# Fitting a nanobody to CdiI, swap by swap

A lysine projects from a helix of CdiI, a ribonuclease toxin immunity protein from Gammaproteobacteria, and the CDR3 loop of our starting nanobody gathers around it with hydrogen bonds. Nobody has measured binding here, and every structure and outcome is a computed prediction.

The target: MNELFGQPYNEADPCWVVMCYMDIMYSDGRFIRAIECIVNRWGYSTDGAYCNFPDENSPFDEEHFEGVEFSYGYPPKDEDTIVVSEAVCSKFIRLACEKYLQRHPGTIKGTVLFSLL

The starting nanobody: EVQLLESGGGEVQPGGSLRLSCAASGFLSDYDLLSWYRQAPGKQREWVSTIYGERLPLYAESVKGRFTISRDNAKNTLYLQMSSLRAEDTAVYYCAADNIDSPSYYSFDDSDVEYWGQGTLVTVKP

Co-folded model of the target and the binder:
Amino acid sequence: MNELFGQPYNEADPCWVVMCYMDIMYSDGRFIRAIECIVNRWGYSTDGAYCNFPDENSPFDEEHFEGVEFSYGYPPKDEDTIVVSEAVCSKFIRLACEKYLQRHPGTIKGTVLFSLL
Amino acid sequence: EVQLLESGGGEVQPGGSLRLSCAASGFLSDYDLLSWYRQAPGKQREWVSTIYGERLPLYAESVKGRFTISRDNAKNTLYLQMSSLRAEDTAVYYCAADNIDSPSYYSFDDSDVEYWGQGTLVTVKP
């Protein structure tokens, strides 16, 4: 199984974008790097899956938001973008990491992941 | 392909210290997961320690507080400083290199390690 949350997502739940992001990072072998970047508030994006933090010093108004932005698509559309609170982001990080550790017990990568949290 | 060569093993009394080195044929800076494993006579190879990046050391419970892993990218070398050595630390020690963002999922058992060196023998006298 190459997805932590797994399709199909409930599209009535706008947080499906967050689950999709986590699943793409997992299937691409980038999950731990992505978690590292998000917990450090750096953000982490690939082609088609994006996680951005606000930049109050940016000259661009769209970077002046509150929370954590997740997007899906190439290019992403407004309906495939969500800004969630940091509390909601942390909840999804915990849930995704919990699923990862359950699937990968006794691994170096899992131990690194646990130490980043 | 990286070639790894361990050194620094020897005989030591209980409570003694040794420093192991692992030299690489390529650049260790290309790898963000550097590990030590050991194999005692008649036992399965087991994980000892890993350093992720330059700053996150991880240790098996049996060696926490006694062993210190470090890397020196300028010298292209991975180290394992062992102190307070005990008879149960007697083993052949091996190093390994890998990366966190590979598409594969690796375990601590030796099934995930593609390349082993000759190892370096540490003997702690009874």

Numbering runs sequentially along each chain, with no antibody scheme, which makes that lysine target K109. Nearby, target I32, I108 and V112 offer nonpolar surface, while R33 and E36 supply opposite charges. Each round makes swaps in the parent, the best binder so far.

## Round 1: Y52→I, I100→L

In CDR2, Y52 hydrogen-bonds to target E36 and leans on V112. In CDR3, I100 nestles among target I32, K109 and V112, its backbone bonding to K109. Do Y52→I and I100→L disrupt association with the target?

Yes, predicted association is severely disrupted, and the parent stays. No reliable pose emerges. Isoleucine lacks tyrosine's hydroxyl and leucine branches differently from isoleucine, so either swap could be responsible.

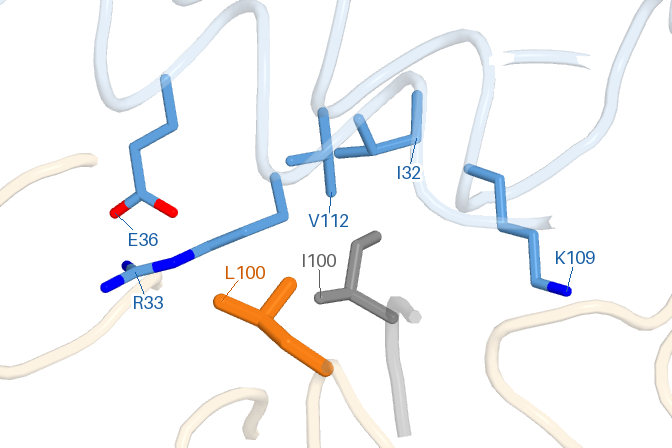
I100→L, with the old side chain gray, the new one orange, and target I32, R33, E36, K109 and V112 blue. Throughout, dashed lines are the polar contacts of just the one model drawn; some don't hold up in repeat predictions, and the text doesn't count them.

## Round 2: G53→R, P57→T, Y105→P, Y106→G

CDR2's G53 and P57 have no lasting partners. In CDR3, Y105 rests on target Y100 and H104, and Y106 grazes target residues 107–109. Do G53→R, P57→T, Y105→P and Y106→G reduce the binder's hold?

No, the predicted hold is about the same, so the parent remains. R53 forms a salt bridge with target E36 but sits near the like charge of target R33. The binder shifts, with P105 and G106 out of contact. Gains and losses may cancel.

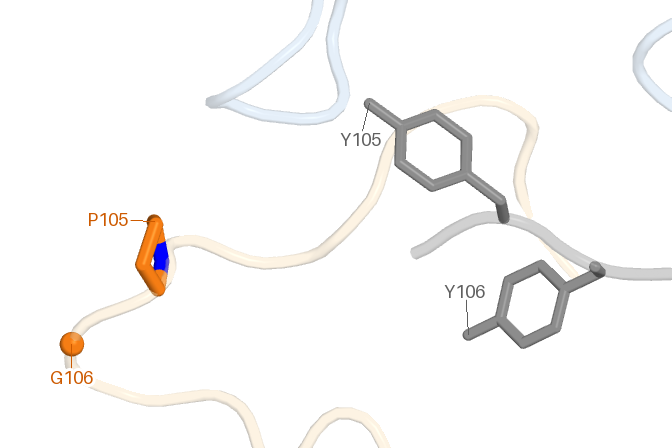
Y105→P and Y106→G, with the parent laid onto the new pose and no target residue close enough to draw.

## Round 3: T50→V, I100→Q

CDR2's T50 lies against target I108, and I100 against target I32, K109 and V112. How would T50→V and I100→Q change engagement?

They weaken predicted engagement and are dropped. V50 additionally reaches target V112. Q100 keeps target I32 and bonds to the backbone of R33, but leaves K109 and V112. As the pose shifts, binder D32 and D101 lose their salt bridges to target R33. A polar amide may be ill suited to isoleucine's largely nonpolar seat.

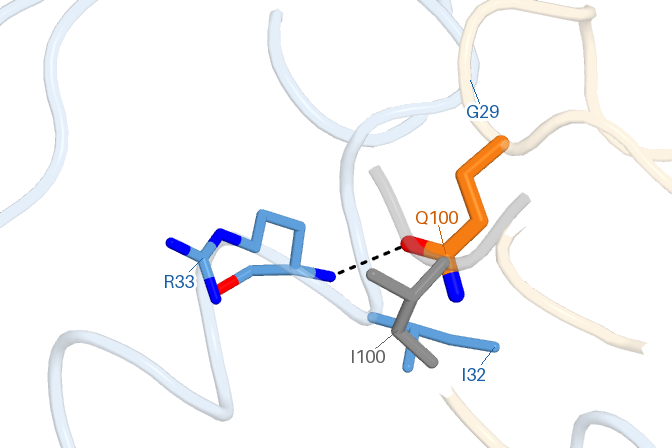
I100→Q near target G29, I32 and R33, with the parent laid onto the new pose.

## Round 4: D32→F, S102→D, F108→M

CDR1's D32 pairs with target R33. In CDR3, S102 hydrogen-bonds to target K109, and F108 lies along target residues 106–108, bonding backbone to backbone with G106. What do D32→F, S102→D and F108→M do to the strength of the complex?

They are predicted to weaken it, and the parent stands. The binder moves, leaving F32 without a partner, D102 paired with target R30, and M108 on target N2, Y26 and S27. Losing the aspartate's salt bridge is one plausible cost.

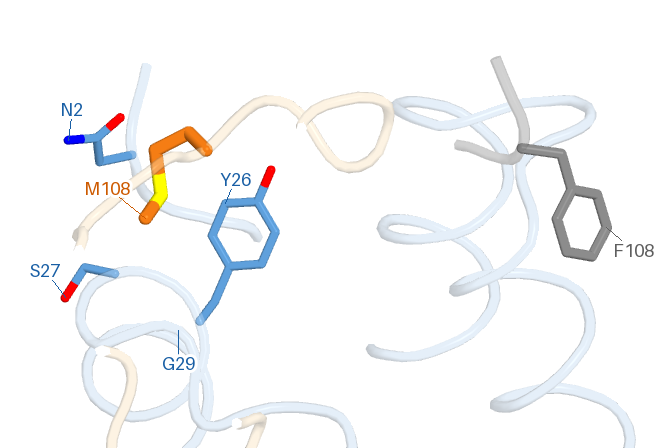
F108→M beside target N2, Y26, S27 and G29, with the parent laid onto the new pose.

## Round 5: Y105→P, F108→D

Binder Y105 still rests on target Y100 and H104, and F108 on target residues 106–108. Is the variant with Y105→P and F108→D predicted to strengthen or weaken binding?

It is predicted to strengthen it, and becomes the parent. P105 meets target Y26, while D108 has no steady partner. In the shifted pose, CDR3 gives up hydrogen bonds to target K109, S102 bonds backbone to backbone with target G29, and Y52 reaches target L116. The loop may sit more comfortably this way. Proline also appeared in round 2 without a net gain, so it cannot take sole credit.

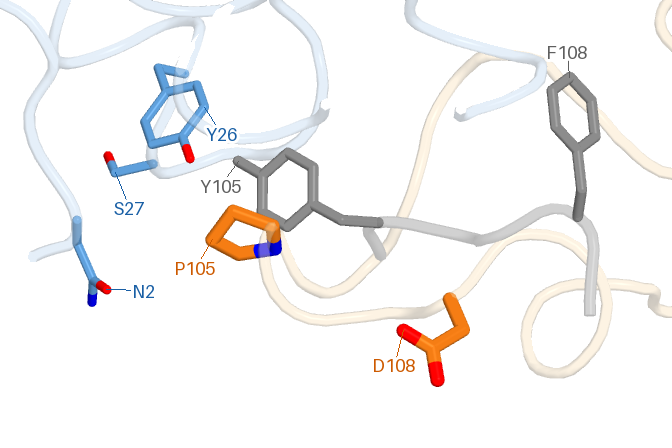
Y105→P and F108→D with target N2, Y26 and S27, the earlier binder laid onto the new pose.

## Round 6: L58→I, I100→Q, D101→E, S102→G

CDR2's L58 covers target T111 and V112. I100 fills its nonpolar seat, D101 pairs with target R30 and R33, and S102 bonds to target G29. Do L58→I, I100→Q, D101→E and S102→G disrupt association?

Yes, modelled association suffers greatly, and the parent is kept. I58 preserves leucine's contacts, but Q100 retains only target I32, E101 pairs only with target R30, and G102 loses the backbone bond. The damage therefore probably lies in CDR3.

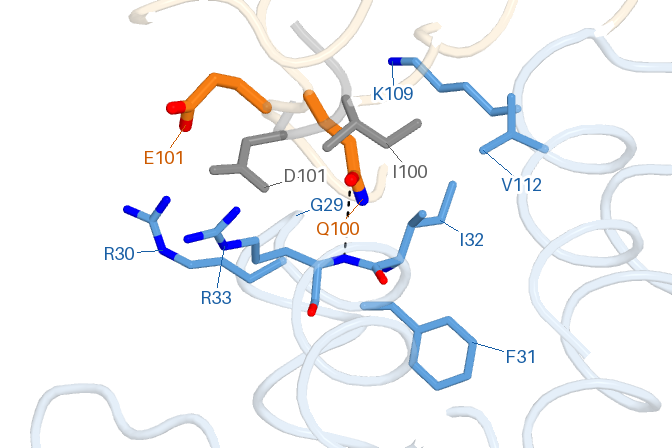
I100→Q and D101→E among target residues including R30, I32, R33, K109 and V112.

## Round 7: N99→S, S104→G, Y106→G

In CDR3, N99 brushes target K109, S104 has no steady contact, and Y106 skims target M1 and N2. Do N99→S, S104→G and Y106→G loosen the binder's hold?

No, the predicted hold becomes firmer, and all three carry forward. The backbone of S99 bonds to target K109, binder D101 and S102 gain contacts with target R30, and P105 reaches target S27. Smaller, more flexible residues may let their neighbours settle, though no single swap is isolated.

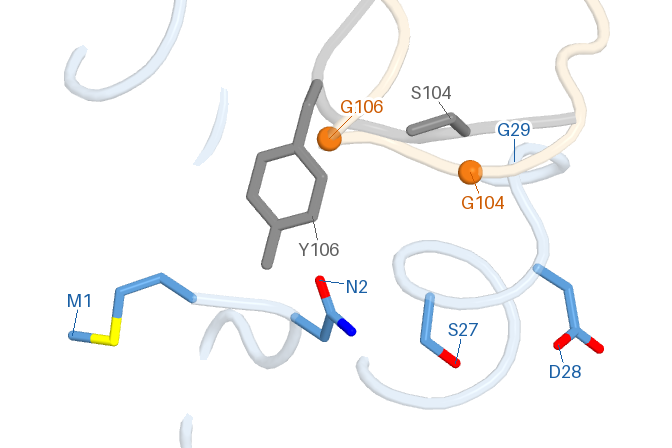
Y106→G and S104→G near target M1, N2, S27, D28 and G29.

## Round 8: Y52→M, L56→A, D108→E

Binder Y52 bonds to target E36 and touches V112 and L116. Its CDR2 neighbour L56 meets target S115, while D108 grazes target Y100, H104 and K109. How would Y52→M, L56→A and D108→E change engagement?

They sharply weaken computed engagement, so the parent stays. With no trustworthy pose, we can only suspect the loss of tyrosine's ring and hydroxyl, or of leucine's bulk.

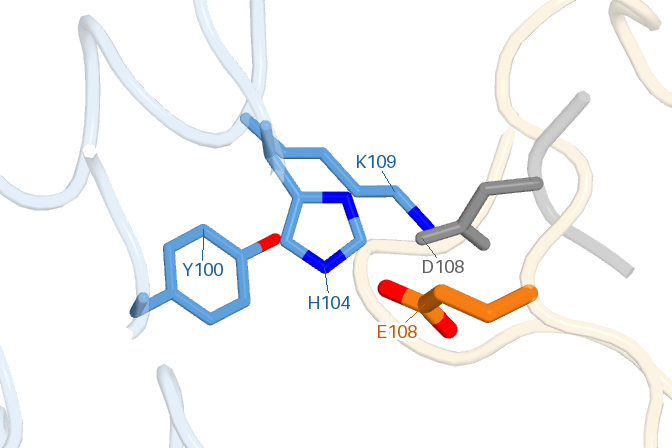
D108→E near target Y100, H104 and K109, with the variant laid onto the parent's pose.

## Round 9: D32→E, T50→M, D101→N, S102→T

Binder D32 and D101 both pair with target R33, T50 touches target I108, and the S102 backbone bonds to target G29 and R30. What do D32→E, T50→M, D101→N and S102→T do to the complex?

They greatly reduce its predicted strength and are discarded. The binder cannot be placed with confidence. Lengthening one acid and neutralizing the other may spoil the pairing with arginine, and methionine may crowd its surroundings.

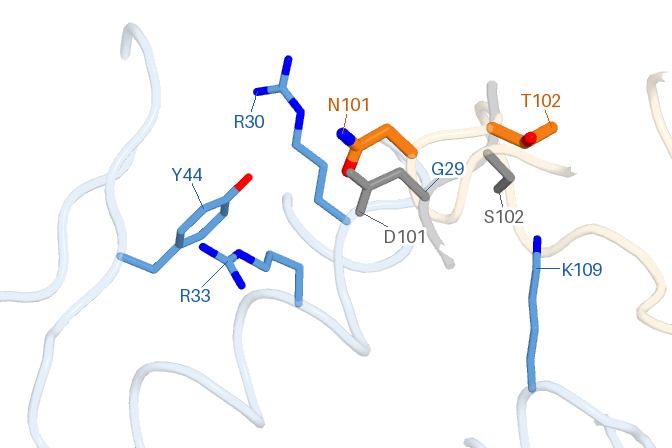
S102→T and D101→N with target G29, R30, R33, Y44 and K109.

## Round 10: S29→E, Y31→L, L56→I, P57→N

Binder L56 touches target S115, whereas P57 and CDR1's S29 and Y31 make no lasting contact. Should we expect S29→E, Y31→L, L56→I and P57→N to strengthen or weaken binding?

The prediction is stronger binding, giving a new parent. I56 spans target S115 and L116, taking over the latter from binder Y52, and the D101 backbone bonds to target K109. Only I56 among the new residues makes steady contact, so its fit is a tempting explanation, but the others may act indirectly.

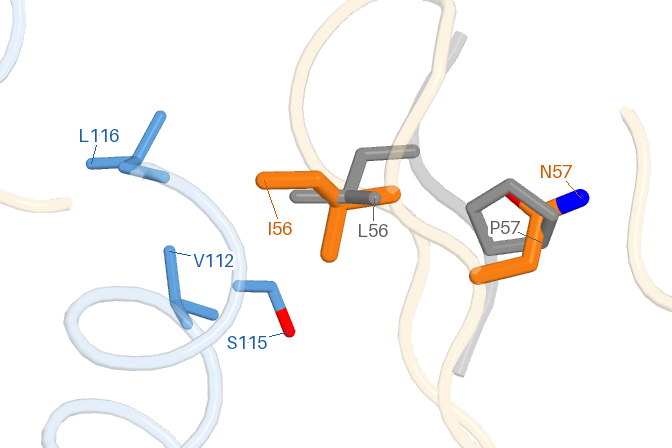
L56→I and P57→N beside target V112, S115 and L116.

## Round 11: S99→N, G104→S, G106→S

The backbone of S99 bonds to target K109, G104 skims target residues 26–29, and G106 brushes target Y26 and H104. Do S99→N, G104→S and G106→S disrupt association?

Yes, predicted association weakens, and the parent remains. N99 keeps the backbone bond, so that bond alone is unlikely to explain round 7. Neither serine finds a partner, and P105 loses target N2. Removing both glycines may restrict the loop.

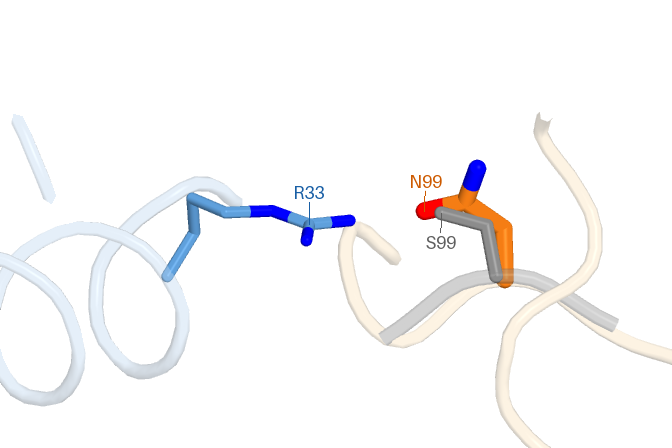
S99→N with target R33.

## Round 12: S102→T, D112→W

Binder S102 bonds to target G29, and D112, late in CDR3, only grazes target K109. Do S102→T and D112→W reduce how well the binder holds on?

No, the modelled hold is essentially unaffected, and the parent is retained. W112 makes no steady contact, and T102 keeps the bond, which uses only backbone atoms. This suggests that threonine was not the main trouble in round 9.

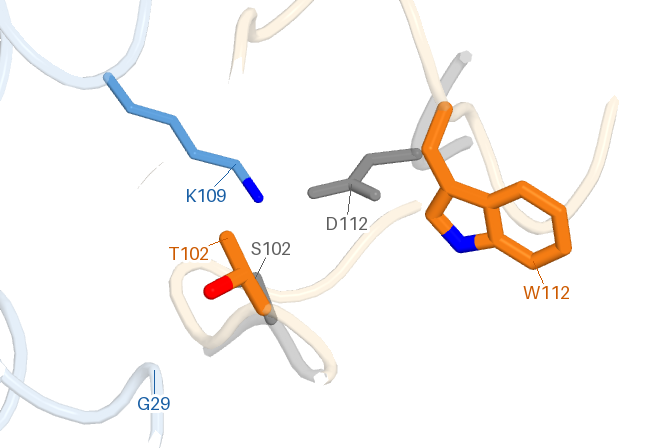
S102→T and D112→W with target G29 and K109.

## Round 13: P103→H, G104→Q, P105→A

In CDR3, P103 brushes target D28, G104 skims target residues 26–29, and P105 sits against target N2, Y26 and S27. How would P103→H, G104→Q and P105→A change engagement?

They leave predicted engagement about level, and the parent stays. H103 and Q104 lack steady partners and A105 just reaches target S27, while S102 settles against target G29. Apparently neither these prolines nor G104 is indispensable.

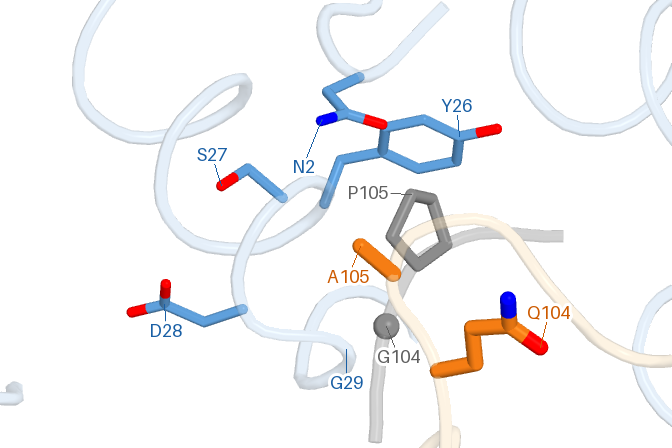
P105→A and G104→Q near target N2, Y26, S27, D28 and G29.

## Round 14: L58→S, D98→W, I100→W, G104→Q

Binder L58 and I100 both press on target V112 and its surroundings. CDR3's D98 grazes target K109, and G104 skims target residues 26–29. What do L58→S, D98→W, I100→W and G104→Q do to the strength of the complex?

They are computed to weaken it drastically, and none is kept. No dependable pose results. Glutamine was tolerated at 104 in round 13, so suspicion falls on the bulky tryptophans or the lost leucine.

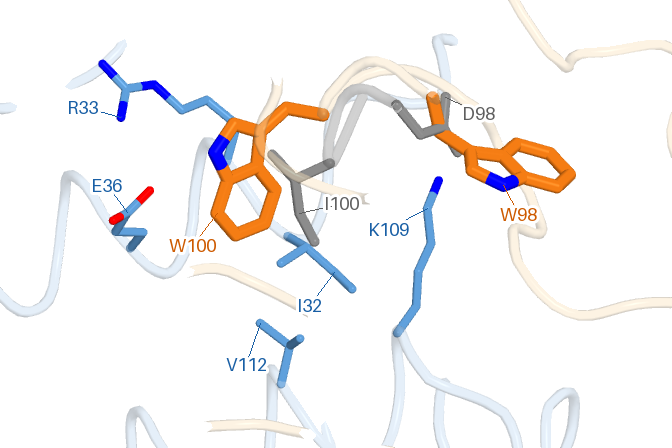
I100→W and D98→W with target I32, R33, E36, K109 and V112.

## Round 15: L33→S, L58→Y, G106→D, D112→Y

CDR1's L33 leans on target K109, which binder D112 brushes. L58 covers target T111 and V112, and G106 skims target Y26 and H104. Are L33→S, L58→Y, G106→D and D112→Y predicted to strengthen or weaken binding?

They are predicted to weaken it greatly, so the parent stands. The pose is too uncertain for contacts to explain why. Since position 112 accepted tryptophan earlier, losing either leucine or the glycine seems the likelier cause.

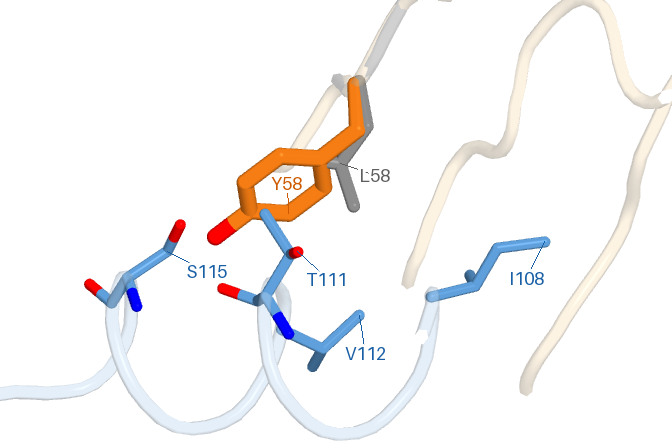
L58→Y near target I108, T111, V112 and S115, with the variant laid onto the parent's pose.

## The resulting design

The best design comes from round 10 and includes the swaps of rounds 5 and 7. It is predicted to bind far better than the start, through a confidently modelled interface.

Its sequence: EVQLLESGGGEVQPGGSLRLSCAASGFLEDLDLLSWYRQAPGKQREWVSTIYGERINLYAESVKGRFTISRDNAKNTLYLQMSSLRAEDTAVYYCAADSIDSPGPGSDDDSDVEYWGQGTLVTVKP

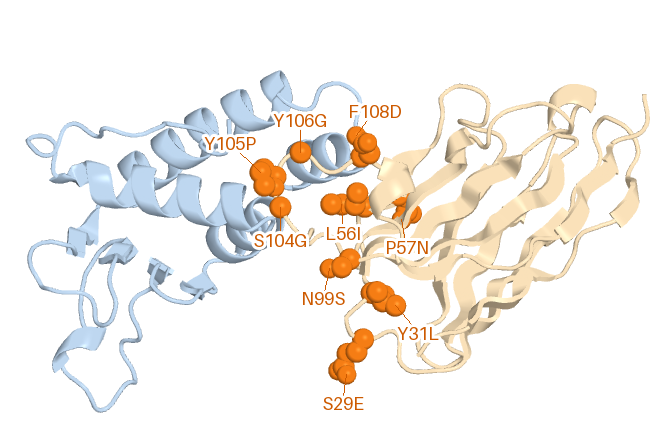
The final complex, with the target pale blue, the binder pale orange, and side chains that differ from the start as orange spheres.

## What does CdiI want from a binder?

The predictions favor a nonpolar core of closely fitted side chains. Binder I100 sits among target I32, K109 and V112, L58 covers target T111 and V112, and isoleucine or leucine at 56 lies by target S115. Framework W47, with T50 and D109, meets target I108.

Around that core, they favor tyrosine at 52 for target E36 and aspartates at 32 and 101 for target R33. Target K109 is met by binder L33 and the backbone of residues 99–101, while serine or threonine at 102 offers its backbone to target G29. Binder positions 103–105 and 112 show some tolerance, and flexibility near 106 may help.

The predictions disfavor variants that replace I100 or Y52, alter the aspartates facing target R33, or put serine or tyrosine at 58. Each of those swaps came with others, so the warnings describe patterns across variants rather than isolated effects.